Fitting a Minibinder to a Peptidoglycan Deacetylase

A lysine projects from a short helix of the target, a peptidoglycan-N-acetylglucosamine deacetylase from Clostridiaceae, with leucines and proline-rich loops nearby. A 79-residue minibinder is modelled against this surface. Every structure and binding effect described here is computed rather than measured.

Target sequence: MIRYIIQSTDTMNSIAKRFGVPLKSVLLANPYLNPLYVRPGIMIFIPLPSYRFVTYDILGSANKISKTQMNMLTAWRKYIVQLARNHLNEMYINGSPIENNVSLTFDDGPDSSVTPRVLDILKSNDIKANFFFVGTQINYFPNIVKRAYDEGHLILNHSWNHPYFTKINIKIIREEIILTENRIKDIIGKRPALVRPPYGATDEKVLTAINGTNNKIVIWSIDSMDWVQNVDKQTIIKNILNNVRPGDIILMHSSMGHKIDVEVLPEIINGLRRKNYGIVDLSVLLKINPYK

Starting binder: KLSKKERIKDLEEYIELFDDFIEDLEDLLKGRPFIKEDGIIYYYDNIDPAQLRIQLKYTKKWRKEAERLLKEAEAEPDD

Predicted structure:
């Protein structure tokens, strides 16, 4: 059961939609709530089905992408959420909604500039996060990978060459995963058990391929939209702070060209803490072993 | 500010919601431990029958209130 404080812009329907439960289920959990007279500031309970894990909708938008691109992104998000709902033990969008924790995740690193600056900010704030590193980048900057591991972050798999997994066969997908696993093991002495497919590109074939490597798939439930060309800082901050829910997995980037992520990260951390969220790594958020 | 037409539509939707929810509450009291919405089944464990009876009572009361408010809104002059 989740505790939620009604916001001034909420309707009962918008709250139910946000948490992916029927409005009647919200009413069931709040026997004295009269839906005719909903007021901001009232705390309500969002119920969890006992046999079905709540899988969130993926949130995040940006004015700087075309309507066509946003429509395609929305369709992709609906497909991915449905895929995850059919594969609850193999594919994660979000963590448990009953604990007030979130997790910061960073794709596409390491690099020589942005990744170290992200690490500096995380260290100064005593935060452990998650890095989905690309194998070819790991080869260029193994010392940065070792630093991230030694500072307590999870070092996770973002393929070798960053291909669309949905556009290649199972053998190639497994090669992409195994090559990066081996390189990470060489540096930190452990094999990652969590994979984020490049672009989040996942289907039934990709699930089959990744399961055969004894890995699980991690997507995200909040897209910062930091990858959008010319996106502004406020868009990134609002996508995270205005949408955050218990259990959210937050997508950001730590590679060349993402100086904006460095610039916004302190405000994001402070904002999450002001909202009483713990910021934890995926092993804590998902209650799984991140290494094998 | 909602128009007369918008307020009437909202109240009609609440009455539909209450009727649907009353049916679900009665089924839950008969020992069916789930809510079905849009072809998806949501199971909820440990539902307290005493809470269900209280909620059925208040939901019926709120349905009557919505019905009264609807009649009042329909009797108002057009916006």
């Amino acid at each position: 059961m989740i505790r939620y404080i009604i916001q001034s812009t909420d309707t009962m329907n918008s709250i139910a939609k946000r948490f992916g439960v029927p409005l009647k289920s919200v009413l069931l959990a709040n026997p004295y709530l009269n839906p005719l007279y909903v007021r901001p500031g009232i705390m309500i309970f969002i119920p969890l089905p006992s046999y079905r894990f709540v899988t969130y909708d993926i949130l995040g938008s940006a004015n700087k992408i075309s309507k066509t691109q946003m429509n395609m992104l929305t369709a992709w998000r609906k497909y991915i959420v449905q895929l995850a709902r059919n594969h609850l033990n193999e594919m994660y969008i979000n963590g448990s909604p009953i604990e007030n924790n979130v997790s910061l995740t960073f794709d596409d690193g390491p690099d020589s500039s942005v990744t170290p600056r992200v690490l500096d900010i995380l260290k100064s704030n005593d935060i452990k996060a998650n890095f989905f590193f690309v194998g070819t980048q790991i080869n260029y900057f193994p010392n940065i990978v070792k630093r991230a591991y030694d500072e307590g972050h999870l070092i996770l798999n973002h393929s070798w060459n960053h291909p669309y997994f949905t556009k290649i066969n199972i053998k190639i997908i497994r090669e992409e995963i195994i090559l990066t696993e081996n390189r990470i093991k060489d540096i930190i002495g452990k094999r990652p058990a969590l994979v984020r497919p490049p672009y989040g590109a996942t289907d039934e074939k990709v699930l089959t391929a990744i399961n055969g490597t004894n890995n699980k798939i991690v997507i995200w439930s909040i897209d910062s939209m930091d990858w959008v060309q010319n996106v502004d800082k406020q868009t990134i901050i609002k996508n995270i702070l205005n949408n955050v829910r218990p259990g959210d997995i937050i997508l950001m980037h730590s590679s060349m060209g993402h100086k904006i992520d460095v610039e916004v990260l302190p405000e994001i951390i402070n904002g999450l803490r002001r909202k009483n969220y713990g910021i934890v790594d995926l092993s804590v958020l998902l209650k799984i072993n991140p290494y094998k | 500010k909602l128009s007369k037409k918008e307020r009437i539509k909202d109240l009609e939707e609440y009455i539909e919601l209450f009727d649907d929810f009353i049916e679900d509450l009665e089924d839950l009291l008969k020992g069916r431990p789930f809510i079905k919405e849009d072809g998806i089944i949501y199971y909820y464990d440990n539902i307290d029958p005493a809470q269900l009876r209280i909620q059925l009572k208040y939901t019926k009361k709120w349905r009557k209130e919505a019905e009264r408010l609807l009649k009042e809104a329909e009797a108002e002059p057009d916006d």

That lysine, target K24, initially forms salt bridges with D20 and D24 on the binder's first helix and E37 on its first strand. The second helix lies along the target loop from P31 to Y37. Each trial mutates the working design, the best binder so far, and is compared with it.

Trial 1 makes D24E+I35V, and the variant's predicted hold on the target is far looser. Both original side chains touch target K24. Glutamate keeps the charge but lengthens the reach, while valine shortens the strand's nonpolar contact. No reliable pose emerges, so any misfit around the lysine is conjecture.

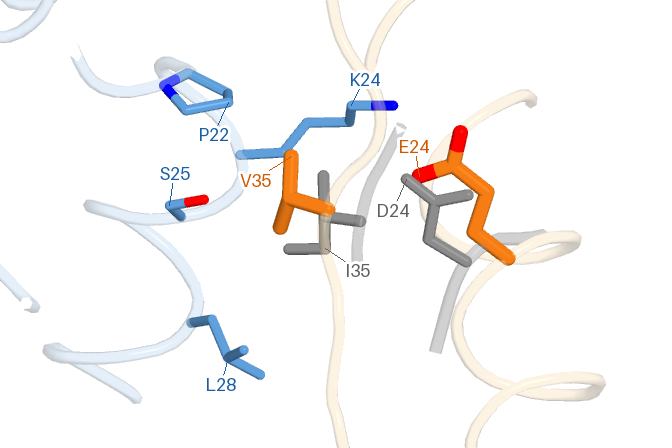
D24E+I35V near target P22, K24, S25 and L28, with old side chains gray, new ones orange and target residues blue. In every panel, a dashed line is a polar contact in that particular model; the text counts only contacts that most of the models share.

In trial 2, bearing F21Y+D24E+K36R, the binder is predicted to bind much less strongly. Binder F21 rests on target K24, L27 and L28, a largely nonpolar spot that may not suit a hydroxyl, while binder K36 only grazes the lysine. Again the pose is uncertain. D24E is common to both trials but is never tested alone.

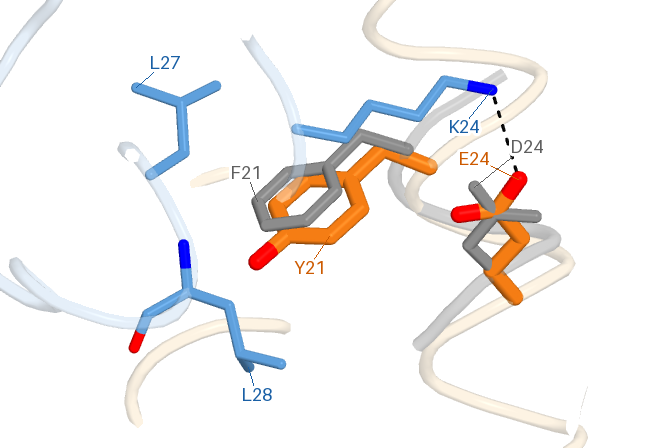
F21Y+D24E beside target K24, L27 and L28.

Trial 3 introduces D24P+Y44L, a large setback for predicted binding. Proline removes a salt bridge and tends to disrupt helices. Leucine cannot reproduce the hydrogen bond from the binder's loop residue Y44 to target S25, and offers less surface to L28, P47 and P49. Either could matter, but there is no dependable pose to consult.

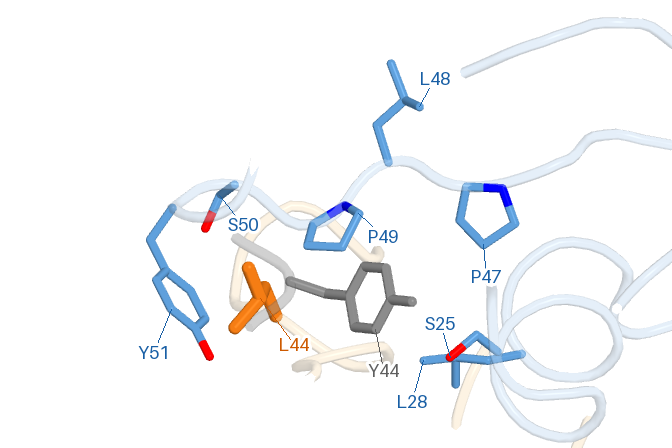
Y44L among target S25, L28 and P47 through Y51.

According to the model, L11F+E65I in trial 4 likely diminishes binding. On the second helix, isoleucine still meets target L36 but loses the packing and hydrogen bond that E65 makes with target Y37, which suggests a use for the polar tip. Binder L11 only brushes L36, and phenylalanine finds no lasting contact. The starting binder remains the working design.

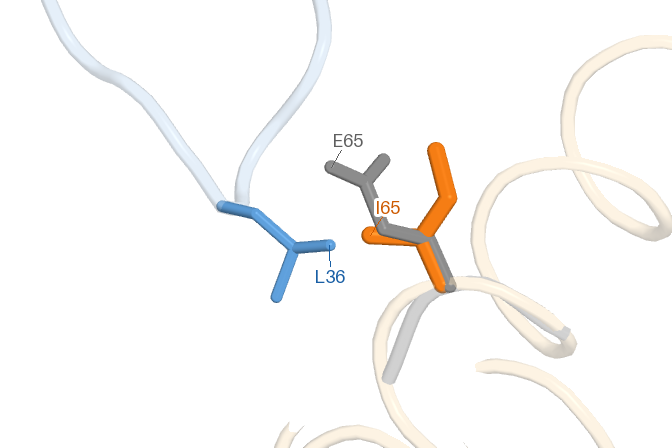
E65I next to target L36.

Trial 5 makes E26K+Q55N+W62F, and this variant is predicted to bind better. The shorter N55 on the second helix hydrogen bonds to the backbone of both target L27 and L28, where glutamine bonds only to L27. F62 keeps tryptophan's contacts with target Y32 through P35, and binder position 26 stays out of the interface. The added bond is a plausible but unisolated cause. All three mutations enter the working design.

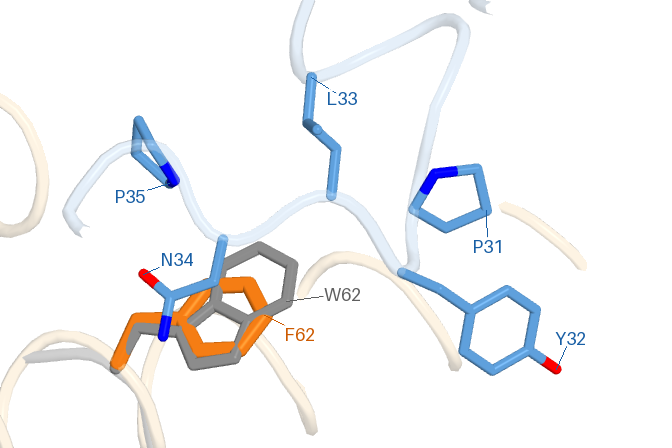
W62F against target P31 through P35.

Judged against that design, Y14F+K36T+I47L in trial 6 has a looser predicted hold. On the first helix, F14 still covers target P35 and L36 but lacks the hydroxyl that bonds to the P35 backbone. Binder position 36, which in the working design forms a backbone hydrogen bond with target K24 and touches V54, loses both. The pose shifts, and a new contact between binder L47 and target L28 apparently does not compensate.

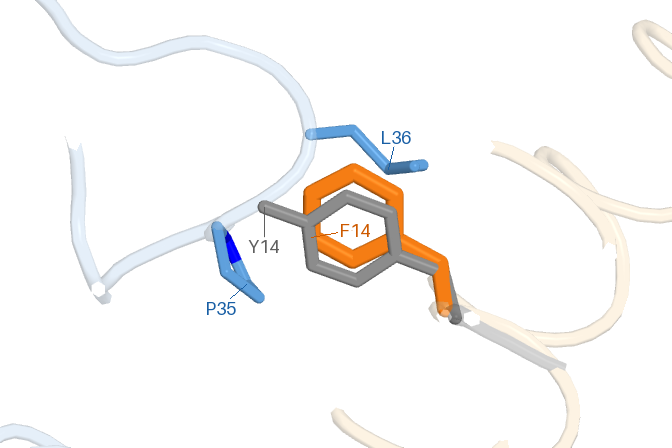
Y14F beside target P35 and L36.

Bearing K36E+F62M in trial 7, the binder is expected to bind less strongly. Methionine retains target L33 and N34 but loses Y32 and P35, suggesting that a flat ring covers this loop better than a flexible chain. Binder E36 makes no stable contact despite a charge opposite to that of target K24, and binder N55 loses its bond to L27.

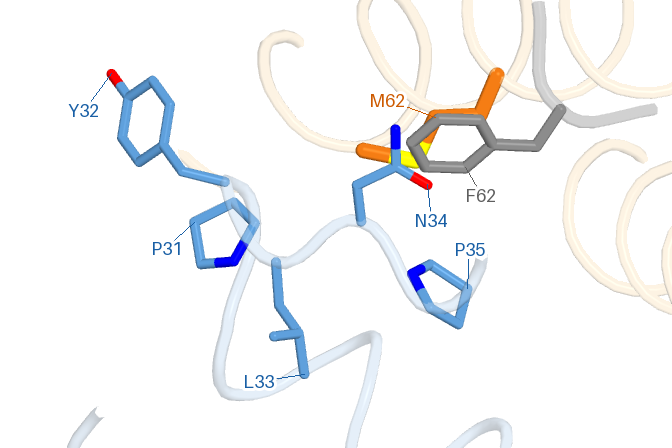
F62M facing target P31 through P35.

Trial 8 introduces Y14D+E65S, a setback for predicted binding. Aspartate touches target L36 but gives up both the packing and the hydrogen bond at P35. Serine hardly reaches L36 and loses Y37. Both small polar side chains probably leave this nonpolar patch poorly covered.

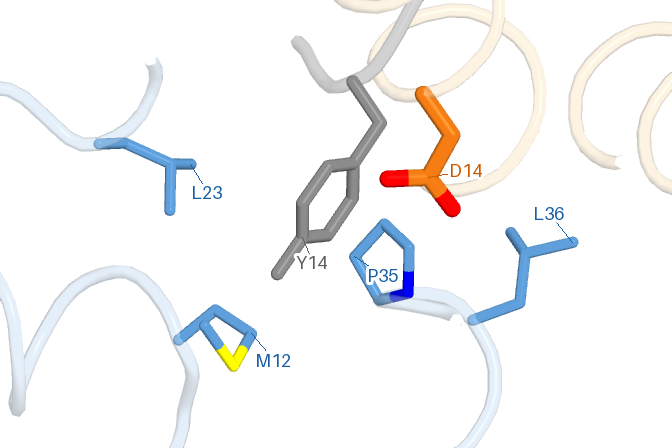
Y14D near target M12, L23, P35 and L36.

In the model, L28M+I41R in trial 9 likely enhances binding. The contacts do not explain why. Binder M28, on the first helix, only skims target L28, which the leucine presses against, and second-strand position 41 loses its backbone hydrogen bond to target R52. Both mutations are carried forward.

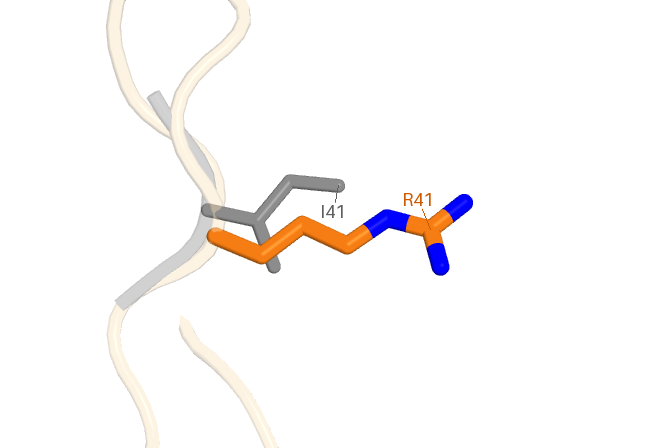
I41R, with no target residue close enough to draw.

Trial 10 makes L17Y+D24L, and this variant is predicted to bind much worse. On the first helix, tyrosine keeps target L23 and K24 and adds both L27 and a hydrogen bond to the K24 backbone. Leucine, however, cannot form the salt bridge that D24 makes, and binder I35 and K36 also lose the lysine. The losses around K24 seem to outweigh the new contacts.

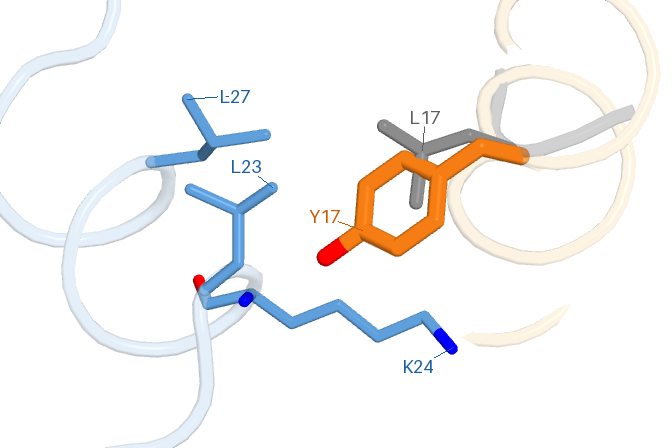
L17Y beside target L23, K24 and L27.

With L17P+E37I in trial 11, the predicted hold is far looser than the working design's. Proline may distort the first helix where L17 meets target L23 and K24. Isoleucine removes the charge of binder E37, which lies on target P22 and pairs with K24. With no trustworthy pose, both explanations stay tentative.

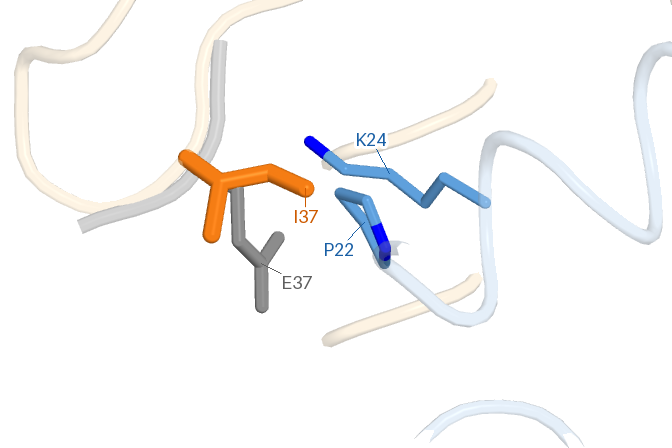
E37I near target P22 and K24.

Bearing R41I+Q51K+N55Q in trial 12, the binder is predicted to bind much less strongly. I41 regains its backbone bond to target R52, but the second helix loses two bonds to the target L28 backbone, one from Q51 and one from N55. These amides appear well suited to the exposed backbone at the end of the target helix, though the trial does not separate the three mutations.

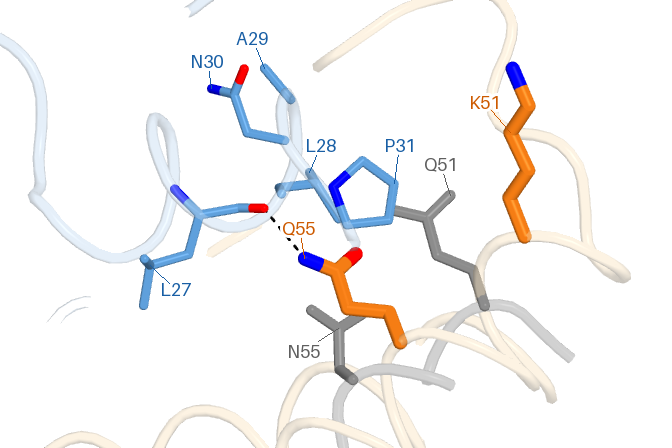
Q51K+N55Q alongside target L27 through P31.

Introduced in trial 13, L11I+D24Y+Y42V is a setback for predicted binding. Y24 lies against target K24 but cannot replace the salt bridge. Valine on the second strand loses tyrosine's contact with target P22, and I11 loses a marginal touch on target L36. The pose moves, and binder L17, I35 and K36 all give up contacts with the lysine.

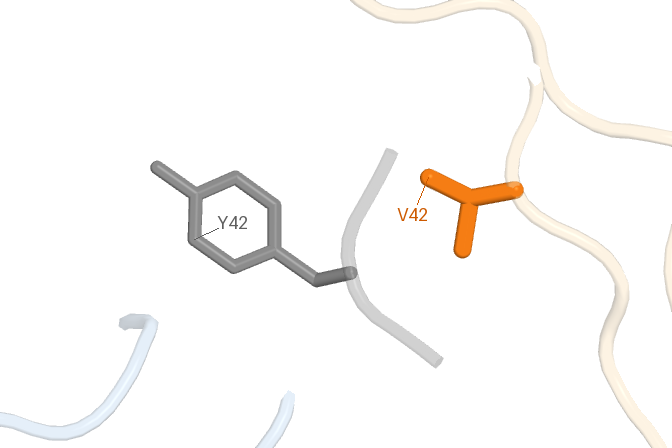
Y42V, with no target residue within drawing range.

The model suggests that D20S+R32A in trial 14 likely enhances binding. Serine trades the salt bridge to target K24 for a hydrogen bond and still packs against it, so a neutral partner appears sufficient here. Binder loop position 32 has no regular target contact before or after, and binder R41 now approaches the like-charged target R85. These contacts do not clearly account for the gain. Both mutations join the working design.

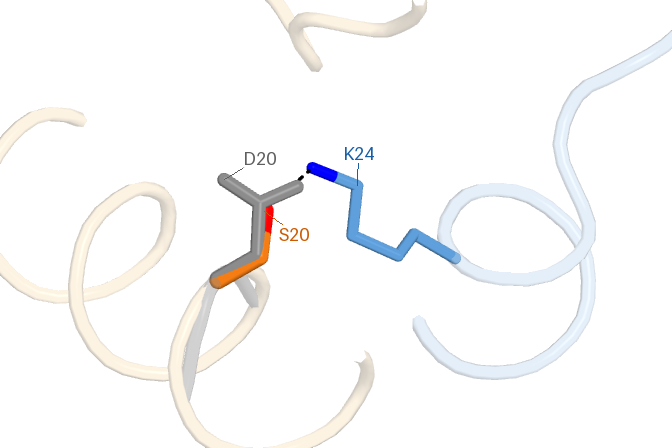
D20S next to target K24.

Trial 15 makes P33N+E74L+A75K, and this variant is predicted to bind about the same. Neither binder loop position 33 nor positions 74 and 75 on the second helix engage the target in either form. Binder R41 is no longer close to target R85, without evident benefit. The mutations are not kept.

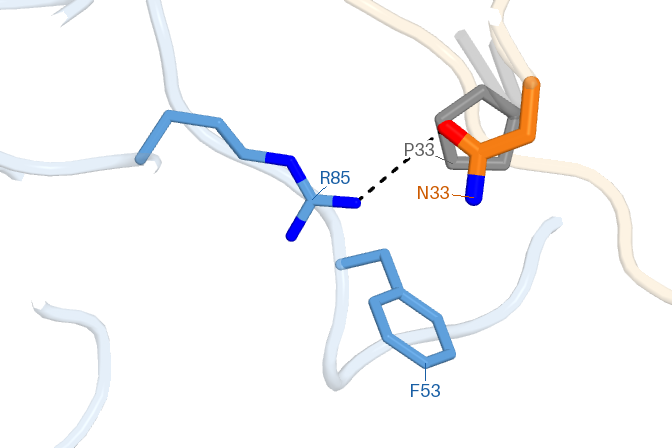
P33N, with target F53 and R85.

Judged against the working design, D27N+P33N in trial 16 has a predicted hold that is neither firmer nor looser. Both binder positions remain outside the interface, and R41 again parts from target R85, suggesting that this repulsion costs little. The working design stands.

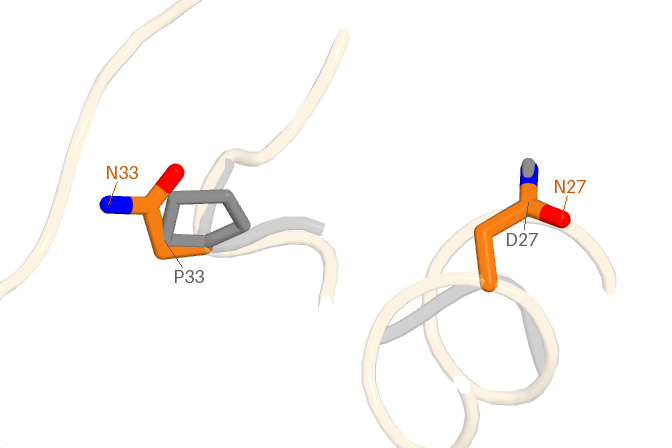
D27N+P33N, with no target residue near enough to show.

Bearing Y14F+K36T in trial 17, the binder is predicted to bind less strongly, so this pair is unfavorable even without I47L. The hydrogen bonds to target P35 and K24 disappear again, although T36 now touches target P22. As the pose shifts, binder F34 meets target K24, S25 and L28, while binder I35 loses P22, K24 and L28.

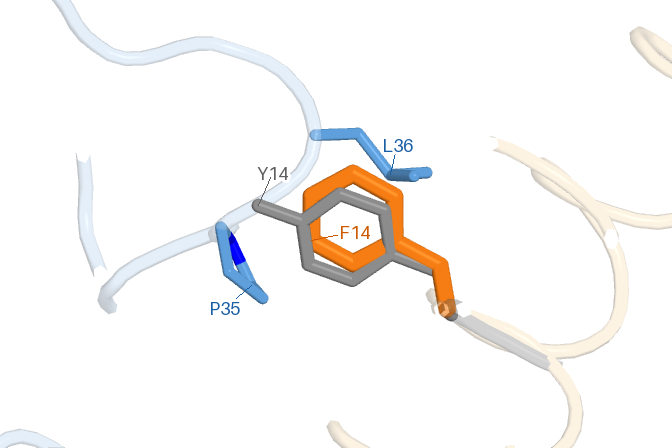
Y14F against target P35 and L36.

The best design overall is that of trial 14, carrying D20S+E26K+L28M+R32A+I41R+Q55N+W62F. It is predicted to bind far better than the starting binder, with a confidently modelled interface.

Final binder: KLSKKERIKDLEEYIELFDSFIEDLKDMLKGAPFIKEDGIRYYYDNIDPAQLRINLKYTKKFRKEAERLLKEAEAEPDD

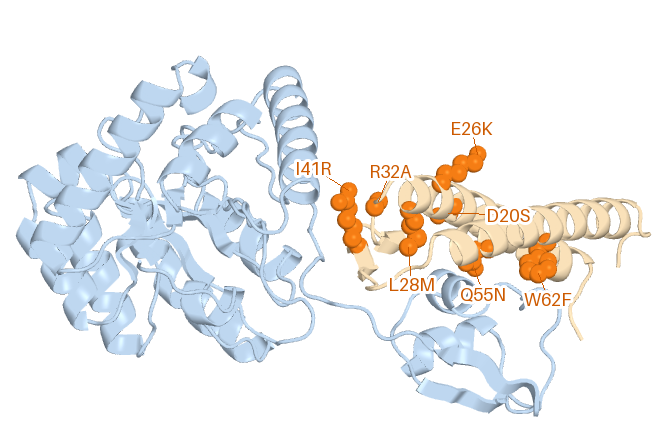
The final complex, with the target pale blue, the binder pale orange and side chains that differ from the start as orange spheres.

Because the mutations come in groups, what this target wants is inferred from patterns. Around target K24, the predictions favor aspartate at binder position 24, accept a small hydrogen-bonding serine at 20, and favor retaining I35, K36 and E37. Every variant that replaces D24 or K36 fares worse in the model. Beside the lysine, nonpolar L17 and F21 cover the target's leucines, while binder Y42 and Y44 rest on its prolines, with Y44 also bonding to S25.

At the backbone of target L27 and L28, the predictions favor two amides, binder Q51 and the shorter N55. Along the target loop from Y32 to Y37, they favor an aromatic ring at binder position 62, tyrosine with its hydroxyl at 14, and glutamate at 65 to reach Y37. They weigh against proline in the contact-bearing stretch of the first helix, small polar residues over target P35 and L36, and trading an established hydrogen bond or salt bridge for nonpolar contact alone.